# Reshaping a minibinder against a bacterial nucleotidyltransferase domain

A tryptophan sits on a strand of the target, the only aromatic residue in a site that also holds leucines and several charged side chains. The target is a bacterial polymerase beta nucleotidyltransferase domain-containing protein, and the binder is a helical miniprotein of 91 residues.

Target sequence: MYRLEDMLFLYGSQARDEARPDSDWDILILLDKLKIEVEDYDNVSYPLVELGWSLNECVSPVLYTLKDWMRYHFSPFVHNVKDEGIRLL

Starting binder: MLKNLLKALKFLLKLLKKYRPVFKKLSKKNRKELISILRDIVQELAEQGKNLSFKETVDEIFESKSYQKFREKFKDEHKDFFDEIDKKRKQ

Structure prediction before any mutation:
């Protein structure tokens, strides 16, 4: 019922409005679960890549758990996403 | 539910692709506020299951109460942004 608890963020050059015409759409997906599983690639990452193809764009998904997101809040990556990221869903 | 989520995301990416050059006229804070409004509207429309074209969805967004409230709040500070939005919607 609560599959909408997951969050998607745009980051990178597209979020900073610095993208070139061939720049990827860097999308972070935060999953409300304890561990990233192989099925997440097929059920989350691949549909996003296909969506990019339907728009003639390259989508580059990255999966994090909410737990790892909070655990690694000090990392440069998480800091950058918090600073420049745009929540898409 | 996944189908509606991907549909909403597809519209958001198309919207950002078309309007991103104009959005950089806004301050970073006000740009994030605007995109949050757009996201909420696109998500709501997708949940309603309506078969709206991209143009119809764009019209729903920019005619929405939330967008008009944002426009009224910042009409003087960001006049050039709103003028450019109006121009780009005609394209």
């Amino acid at each position: 019922m609560y599959r909408l608890e997951d969050m998607l963020f745009l980051y990178g050059s597209q979020a900073r409005d610095e993208a070139r015409p061939d720049s990827d759409w860097d999308i972070l997906i935060l999953l409300d679960k304890l561990k990233i599983e192989v099925e997440d690639y097929d059920n989350v990452s691949y549909p996003l890549v296909e969506l990019g193809w339907s728009l003639n764009e390259c989508v580059s998904p990255v999966l994090y758990t909410l737990k790892d997101w909070m655990r690694y809040h000090f990392s440069p990556f998480v800091h950058n996403v918090k600073d420049e990221g745009i929540r898409l869903l | 539910m996944l189908k509606n989520l991907l549909k909403a995301l597809k519209f958001l990416l198309k919207l950002l692709k078309k309007y991103r050059p104009v959005f950089k006229k806004l301050s970073k804070k006000n740009r994030k506020e605007l995109i949050s409004i757009l996201r909420d509207i696109v998500q709501e429309l997708a949940e309603q299951g309506k078969n709206l074209s991209f143009k119809e969805t764009v019209d729903e967004i920019f005619e929405s109460k939330s967008y008009q409230k944002f426009r009224e709040k910042f009409k003087d500070e960001h006049k050039d942004f709103f003028d450019e939005i109006d121009k780009k919607r005609k394209q």

All structures and outcomes here are a model's predictions, plausible but unverified by experiment. Each round makes one or more swaps in the parent, the best binder so far, and compares the variant with it.

## 1. Position 13

What does L13M, in helix 1, do?

Result: Predicted binding is about the same, and the parent stays. Like leucine, methionine rests against target Trp25 and Leu55, so either hydrophobic chain seems to fit.

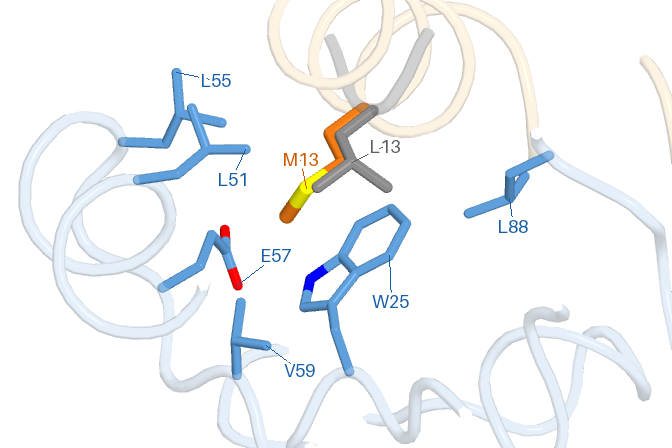
L13M near target Trp25 and Leu55, with the old side chain gray, the new one orange and target residues blue. Throughout, dashed lines are the polar contacts of just the one model drawn; some don't hold up in repeat predictions, and the text doesn't count them.

## 2. Positions 13, 24 and 47

What comes of L13R and K24R in helix 1, with E47R in helix 2?

Result: Predicted binding is much weaker, and the model cannot place the variant reliably. In the parent, Lys24 touches target Asp17 and Glu47 has no steady partner. Putting a charge into Leu13's hydrophobic setting is a plausible cause, though the swaps are not separated.

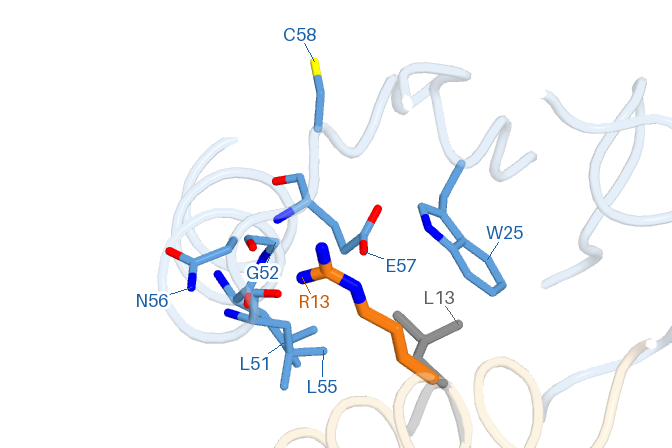
L13R, laid onto the parent's pose, near target Trp25, Leu51 and Leu55.

## 3. Position 39

How does R39E, a charge reversal in helix 2, fare?

Result: It makes predicted binding far weaker, leaving no dependable pose. Binder Arg39 lies near target Arg87, so an acid might seem the better partner. But the arginine also lies against target Arg87, Leu88 and Leu89, and that long-chain packing probably outweighs the repulsion.

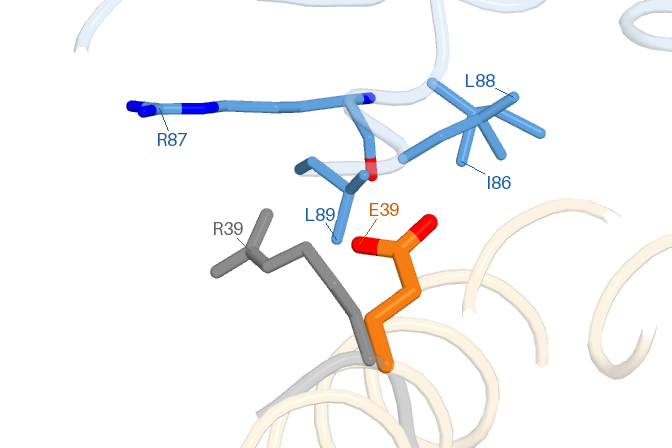
R39E near target Arg87, Leu88 and Leu89.

## 4. Positions 1, 24, 31 and 35

What follows from M1S at the tip, K24R in helix 1, and R31K and I35V in helix 2?

Result: Predicted binding is stronger, and all four enter the parent. Binder Arg24 adds a hydrogen bond to the backbone of target Asp17. Lys31 preserves the salt bridge to Asp17 while gaining target Ala15's backbone and Ile86. Val35 still meets target Ile86, and position 1 remains unengaged. The extra backbone bonds may help, but credit is shared.

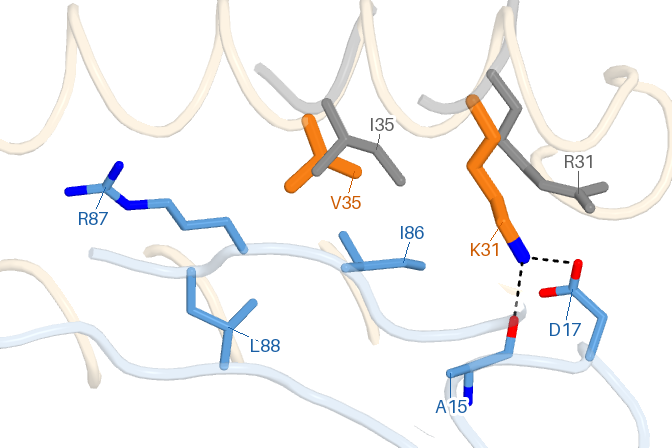
R31K and I35V near target Ala15, Asp17 and Ile86.

## 5. Positions 6, 20 and 78

What about L6N and R20F in helix 1, with H78L in helix 4?

Result: Much weaker binding is predicted, with the placement uncertain. Asparagine is a polar replacement for binder Leu6, which covers target Pro47 and Leu51. Phenylalanine cannot make Arg20's side-chain hydrogen bond to target Gln14. Either change could matter, while binder His78 has no steady contact to lose.

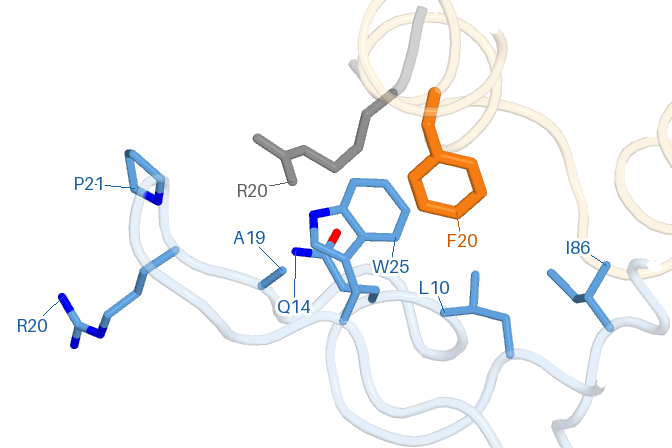
R20F near target Gln14 and Trp25.

## 6. Positions 5, 9 and 20

How do L5K, L9A and R20Q, all in helix 1, work together?

Result: The trio strengthens predicted binding and is carried forward. Binder Lys5 still touches target Leu89. Ala9 gives up target Leu8, Leu51 and Leu89, keeping Leu88. Gln20 retains the hydrogen bond to target Gln14 and adds Trp25.

Binder Leu6 gains target Val44 and Leu48, and Leu13 trades target Leu55 for Leu51, while Lys10 and Leu16 lose some packing. Perhaps the small alanine lets the helix settle differently.

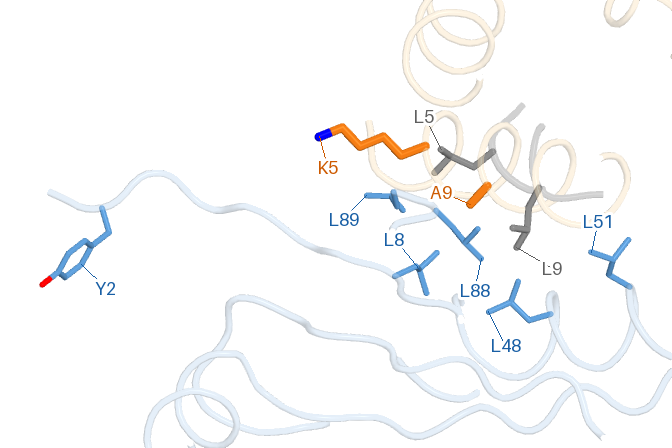
L9A and L5K near target Leu8, Leu51, Leu88 and Leu89.

## 7. Position 12

Does L12I, in helix 1, make a difference?

Result: Predicted binding is stronger, so Ile12 joins the parent. Isoleucine only grazes target Leu88, where leucine sat more firmly, but binder Leu13 now reaches that residue. Branching nearer the backbone may improve its neighbour's fit.

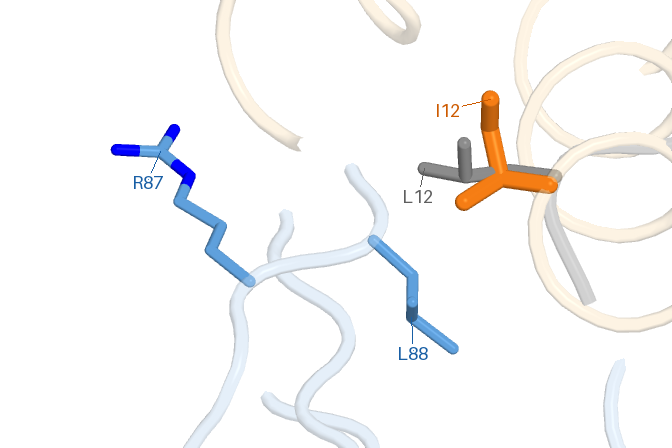
L12I near target Arg87 and Leu88.

## 8. Position 10

What happens with K10F, in helix 1?

Result: Predicted binding becomes far weaker. Lysine touches target Leu51, whereas phenylalanine also reaches Leu48, Gly52, Leu55 and Val59. Yet binder Leu6 loses target Val44, Pro47 and Leu48. The ring may gain its contacts by pushing the start of the helix out of place.

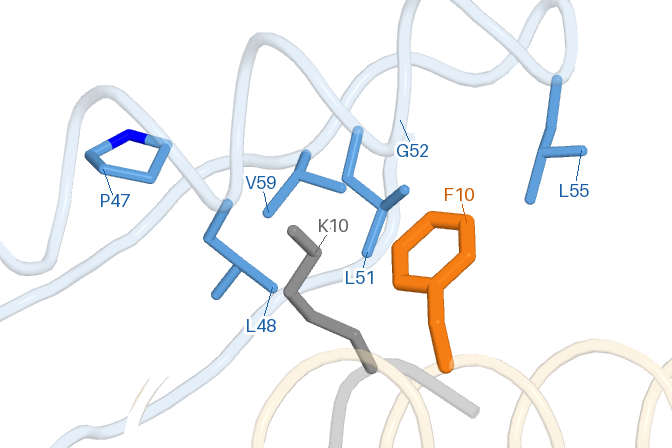
K10F near target Leu48, Leu51, Leu55 and Val59.

## 9. Positions 10, 31, 35 and 39

Where do K10R in helix 1 and K31H, V35A and R39S in helix 2 lead?

Result: Predicted binding is much weaker, and no convincing pose emerges. Arginine keeps position 10 positive, but histidine is a poor substitute in the salt bridge to target Asp17, and alanine offers target Ile86 less surface. Serine is probably too short to copy binder Arg39, which in this parent also bonds to target Arg87's backbone. No single swap can be blamed.

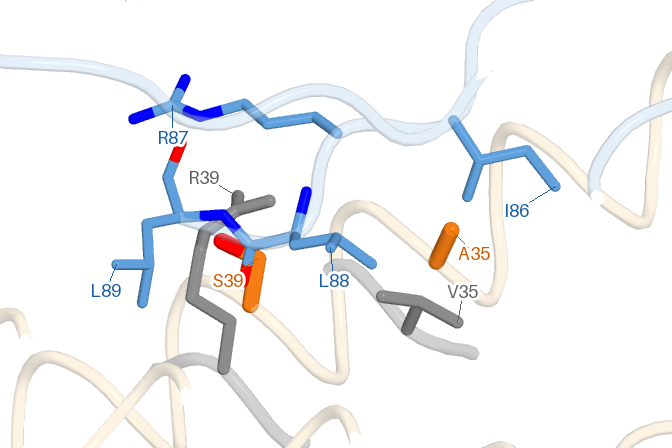
R39S and V35A near target Ile86, Arg87 and Leu88.

## 10. Positions 13, 16, 24 and 28

What is the effect of L13K, L16F and R24M in helix 1, plus K28M in helix 2?

Result: The model predicts far weaker binding and settles on no pose. A charge replaces binder Leu13, nestled among target Trp25, Ile27, Leu51 and Leu88, and a ring replaces the lightly touching Leu16. The methionines remove positive charges beside target Asp17 and Asp83. Any of these could contribute.

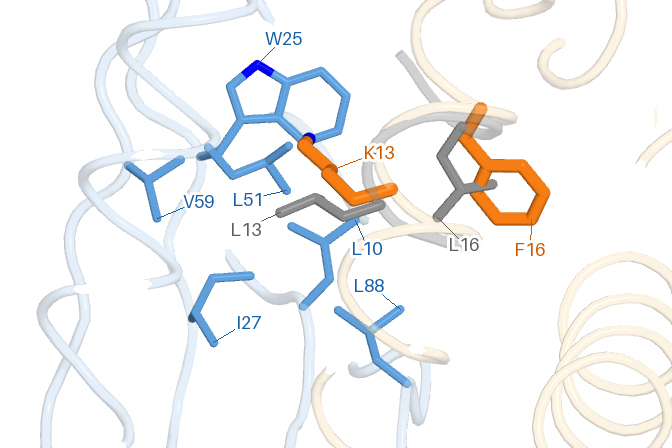
L13K and L16F, laid onto the parent's pose, near target Trp25, Ile27 and Leu88.

## 11. Positions 11, 23 and 48

How does the binder take F11L and F23W in helix 1, with Q48E in helix 2?

Result: Predicted binding is weaker, and the parent stands. None of these positions steadily touches the target, before or after. Elsewhere, binder Lys5, Leu6 and Ala9 lose contacts while Lys10 and Ile12 gain some, suggesting an indirect shift of helix 1.

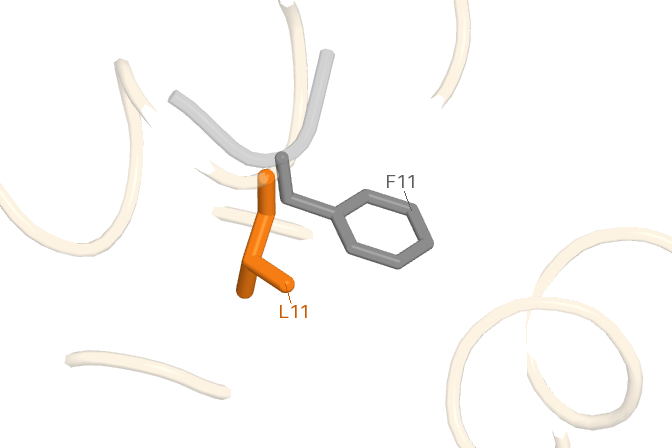
F11L, with no target residue close enough to draw.

## 12. Positions 2, 5, 28 and 39

What do L2F and K5Y in helix 1 do alongside K28H and R39W in helix 2?

Result: They leave predicted binding far weaker and the pose unresolved. Rings replace binder side chains that brush target Val44, touch Leu89, pair with Asp83 and bond to Arg87's backbone, respectively. Crowding or lost polar contacts could be responsible.

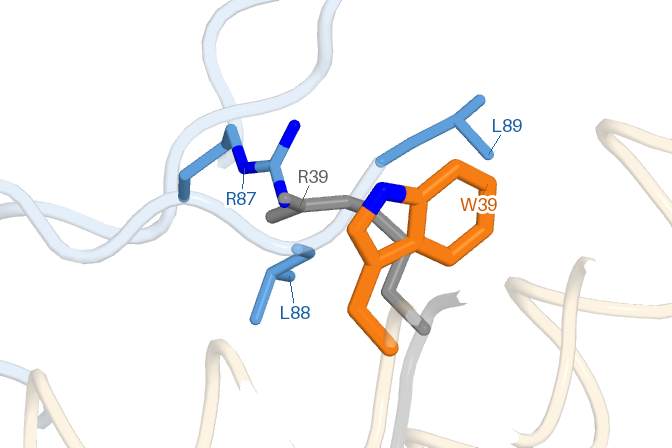
R39W near target Arg87, Leu88 and Leu89.

## 13. Position 39

How does R39E behave in the current parent?

Result: Predicted binding is again much weaker, with no reliable placement. Glutamate's side chain is shorter and cannot donate a hydrogen bond to target Arg87's backbone, which may explain why complementary charge is not enough.

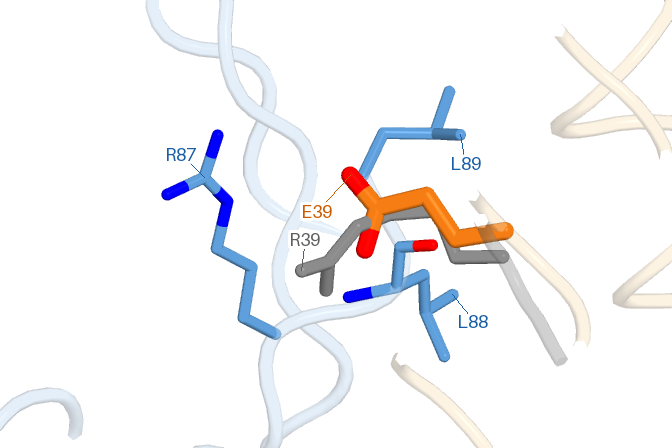
R39E near target Arg87, Leu88 and Leu89.

## 14. Positions 4, 8 and 38

What results from N4K and A8I in helix 1, with L38I in helix 2?

Result: Stronger binding is predicted, and all three swaps are kept. Binder Ile8 lightly touches target Leu88 and Leu89, where alanine had no steady contact, and positions 4 and 38 remain unengaged. Leu2 firms up against target Val44 and Ile12 against Leu88, which binder Arg39 leaves. Better coverage of the hydrophobic patch may be the benefit.

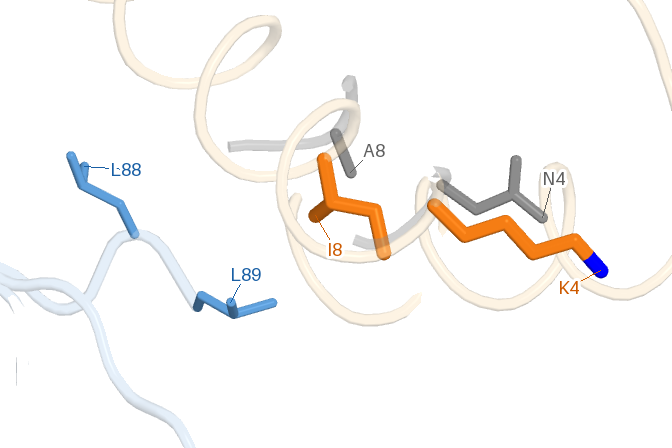
A8I and N4K, with target Leu88 and Leu89.

## 15. Positions 6, 23 and 74

What changes with L6I and F23W in helix 1 and F74H in helix 4?

Result: The set weakens predicted binding and is dropped. Binder Ile6 keeps target Val44 but loses Pro47 and Leu48, and positions 23 and 74 stay out of steady contact. Lost packing may contribute, despite a new salt bridge from binder Lys5 to target Asp6.

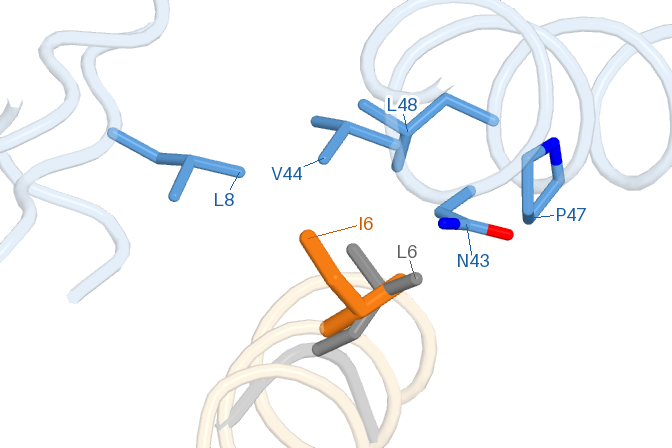
L6I near target Val44, Pro47 and Leu48.

## 16. Positions 23, 42 and 58

How does F23W fare with V42I in helix 2 and V58A in helix 3?

Result: Predicted binding is weaker, so the parent remains. Binder Trp23 now bonds to target Gln14's backbone and touches Trp25 and Ile86, while positions 42 and 58 stay unengaged. However, binder Lys17, Gln20 and Arg24 lose contacts with target Trp25, Gln14 and Asp17, respectively, which may offset the gain.

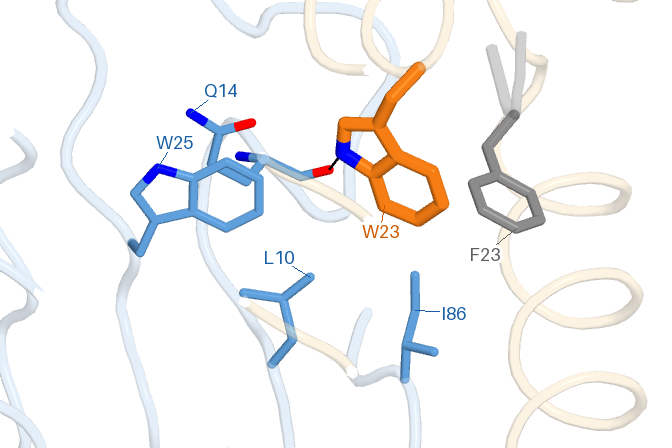
F23W near target Gln14, Trp25 and Ile86.

## 17. Position 23

What does F23W do alone?

Result: Far weaker binding is predicted, and the parent keeps Phe23. Neither ring steadily touches the target, yet binder Ala9, Leu13 and Arg39 lose packing with target Leu88, Trp25 and Arg87, respectively, as other contacts form. The larger ring may disturb how the helices sit, though the contacts do not explain the size of the loss.

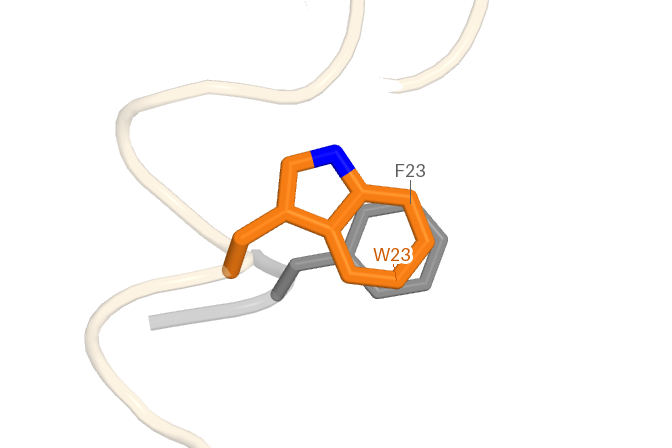
F23W, with no target residue close enough to draw.

## What this target wants

The best design comes from round 14, and its predicted binding is far stronger than the starting binder's, with a confidently modelled interface.

Final binder: SLKKKLKIAKFILKLLKKYQPVFRKLSKKNKKELVSIIRDIVQELAEQGKNLSFKETVDEIFESKSYQKFREKFKDEHKDFFDEIDKKRKQ

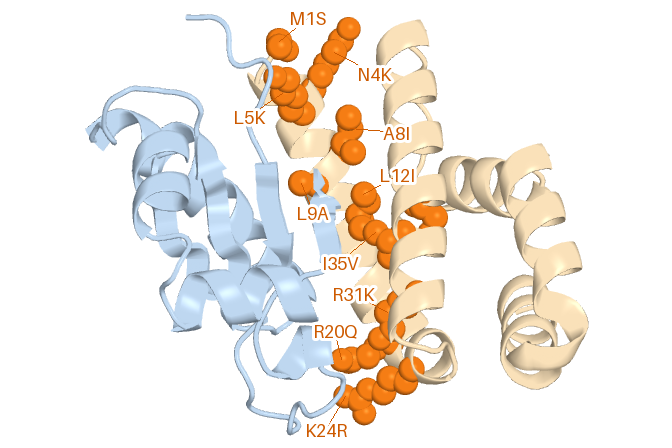
The whole final complex, with the target pale blue, the binder pale orange and side chains that differ from the start as orange spheres.

The predictions favor a hydrophobic face on binder helix 1. Leu13 meets target Trp25, Ile27, Leu51 and Leu88, Leu6 covers target Val44, Pro47 and Leu48, and small Ala9 and branched Ile12 adjoin target Leu88. On helix 2, binder Val35 covers target Ile86.

Around these, the favored design has polar partners: binder Lys17 for target Glu57, Gln20 for Gln14, Arg24 and Lys31 for Asp17, and Lys28 and Lys32 for Asp83. Binder Arg39 is worth keeping for its packing and backbone bond, despite the like charge of target Arg87.

The clearest swaps to avoid in the binder are glutamate at 39, phenylalanine at 10 and tryptophan at 23. Charge at 13 and replacing Leu6 also look unfavorable, though both are tested only alongside other swaps. The predictions favor side chains that preserve their neighbours' fit over those that merely add contacts of their own.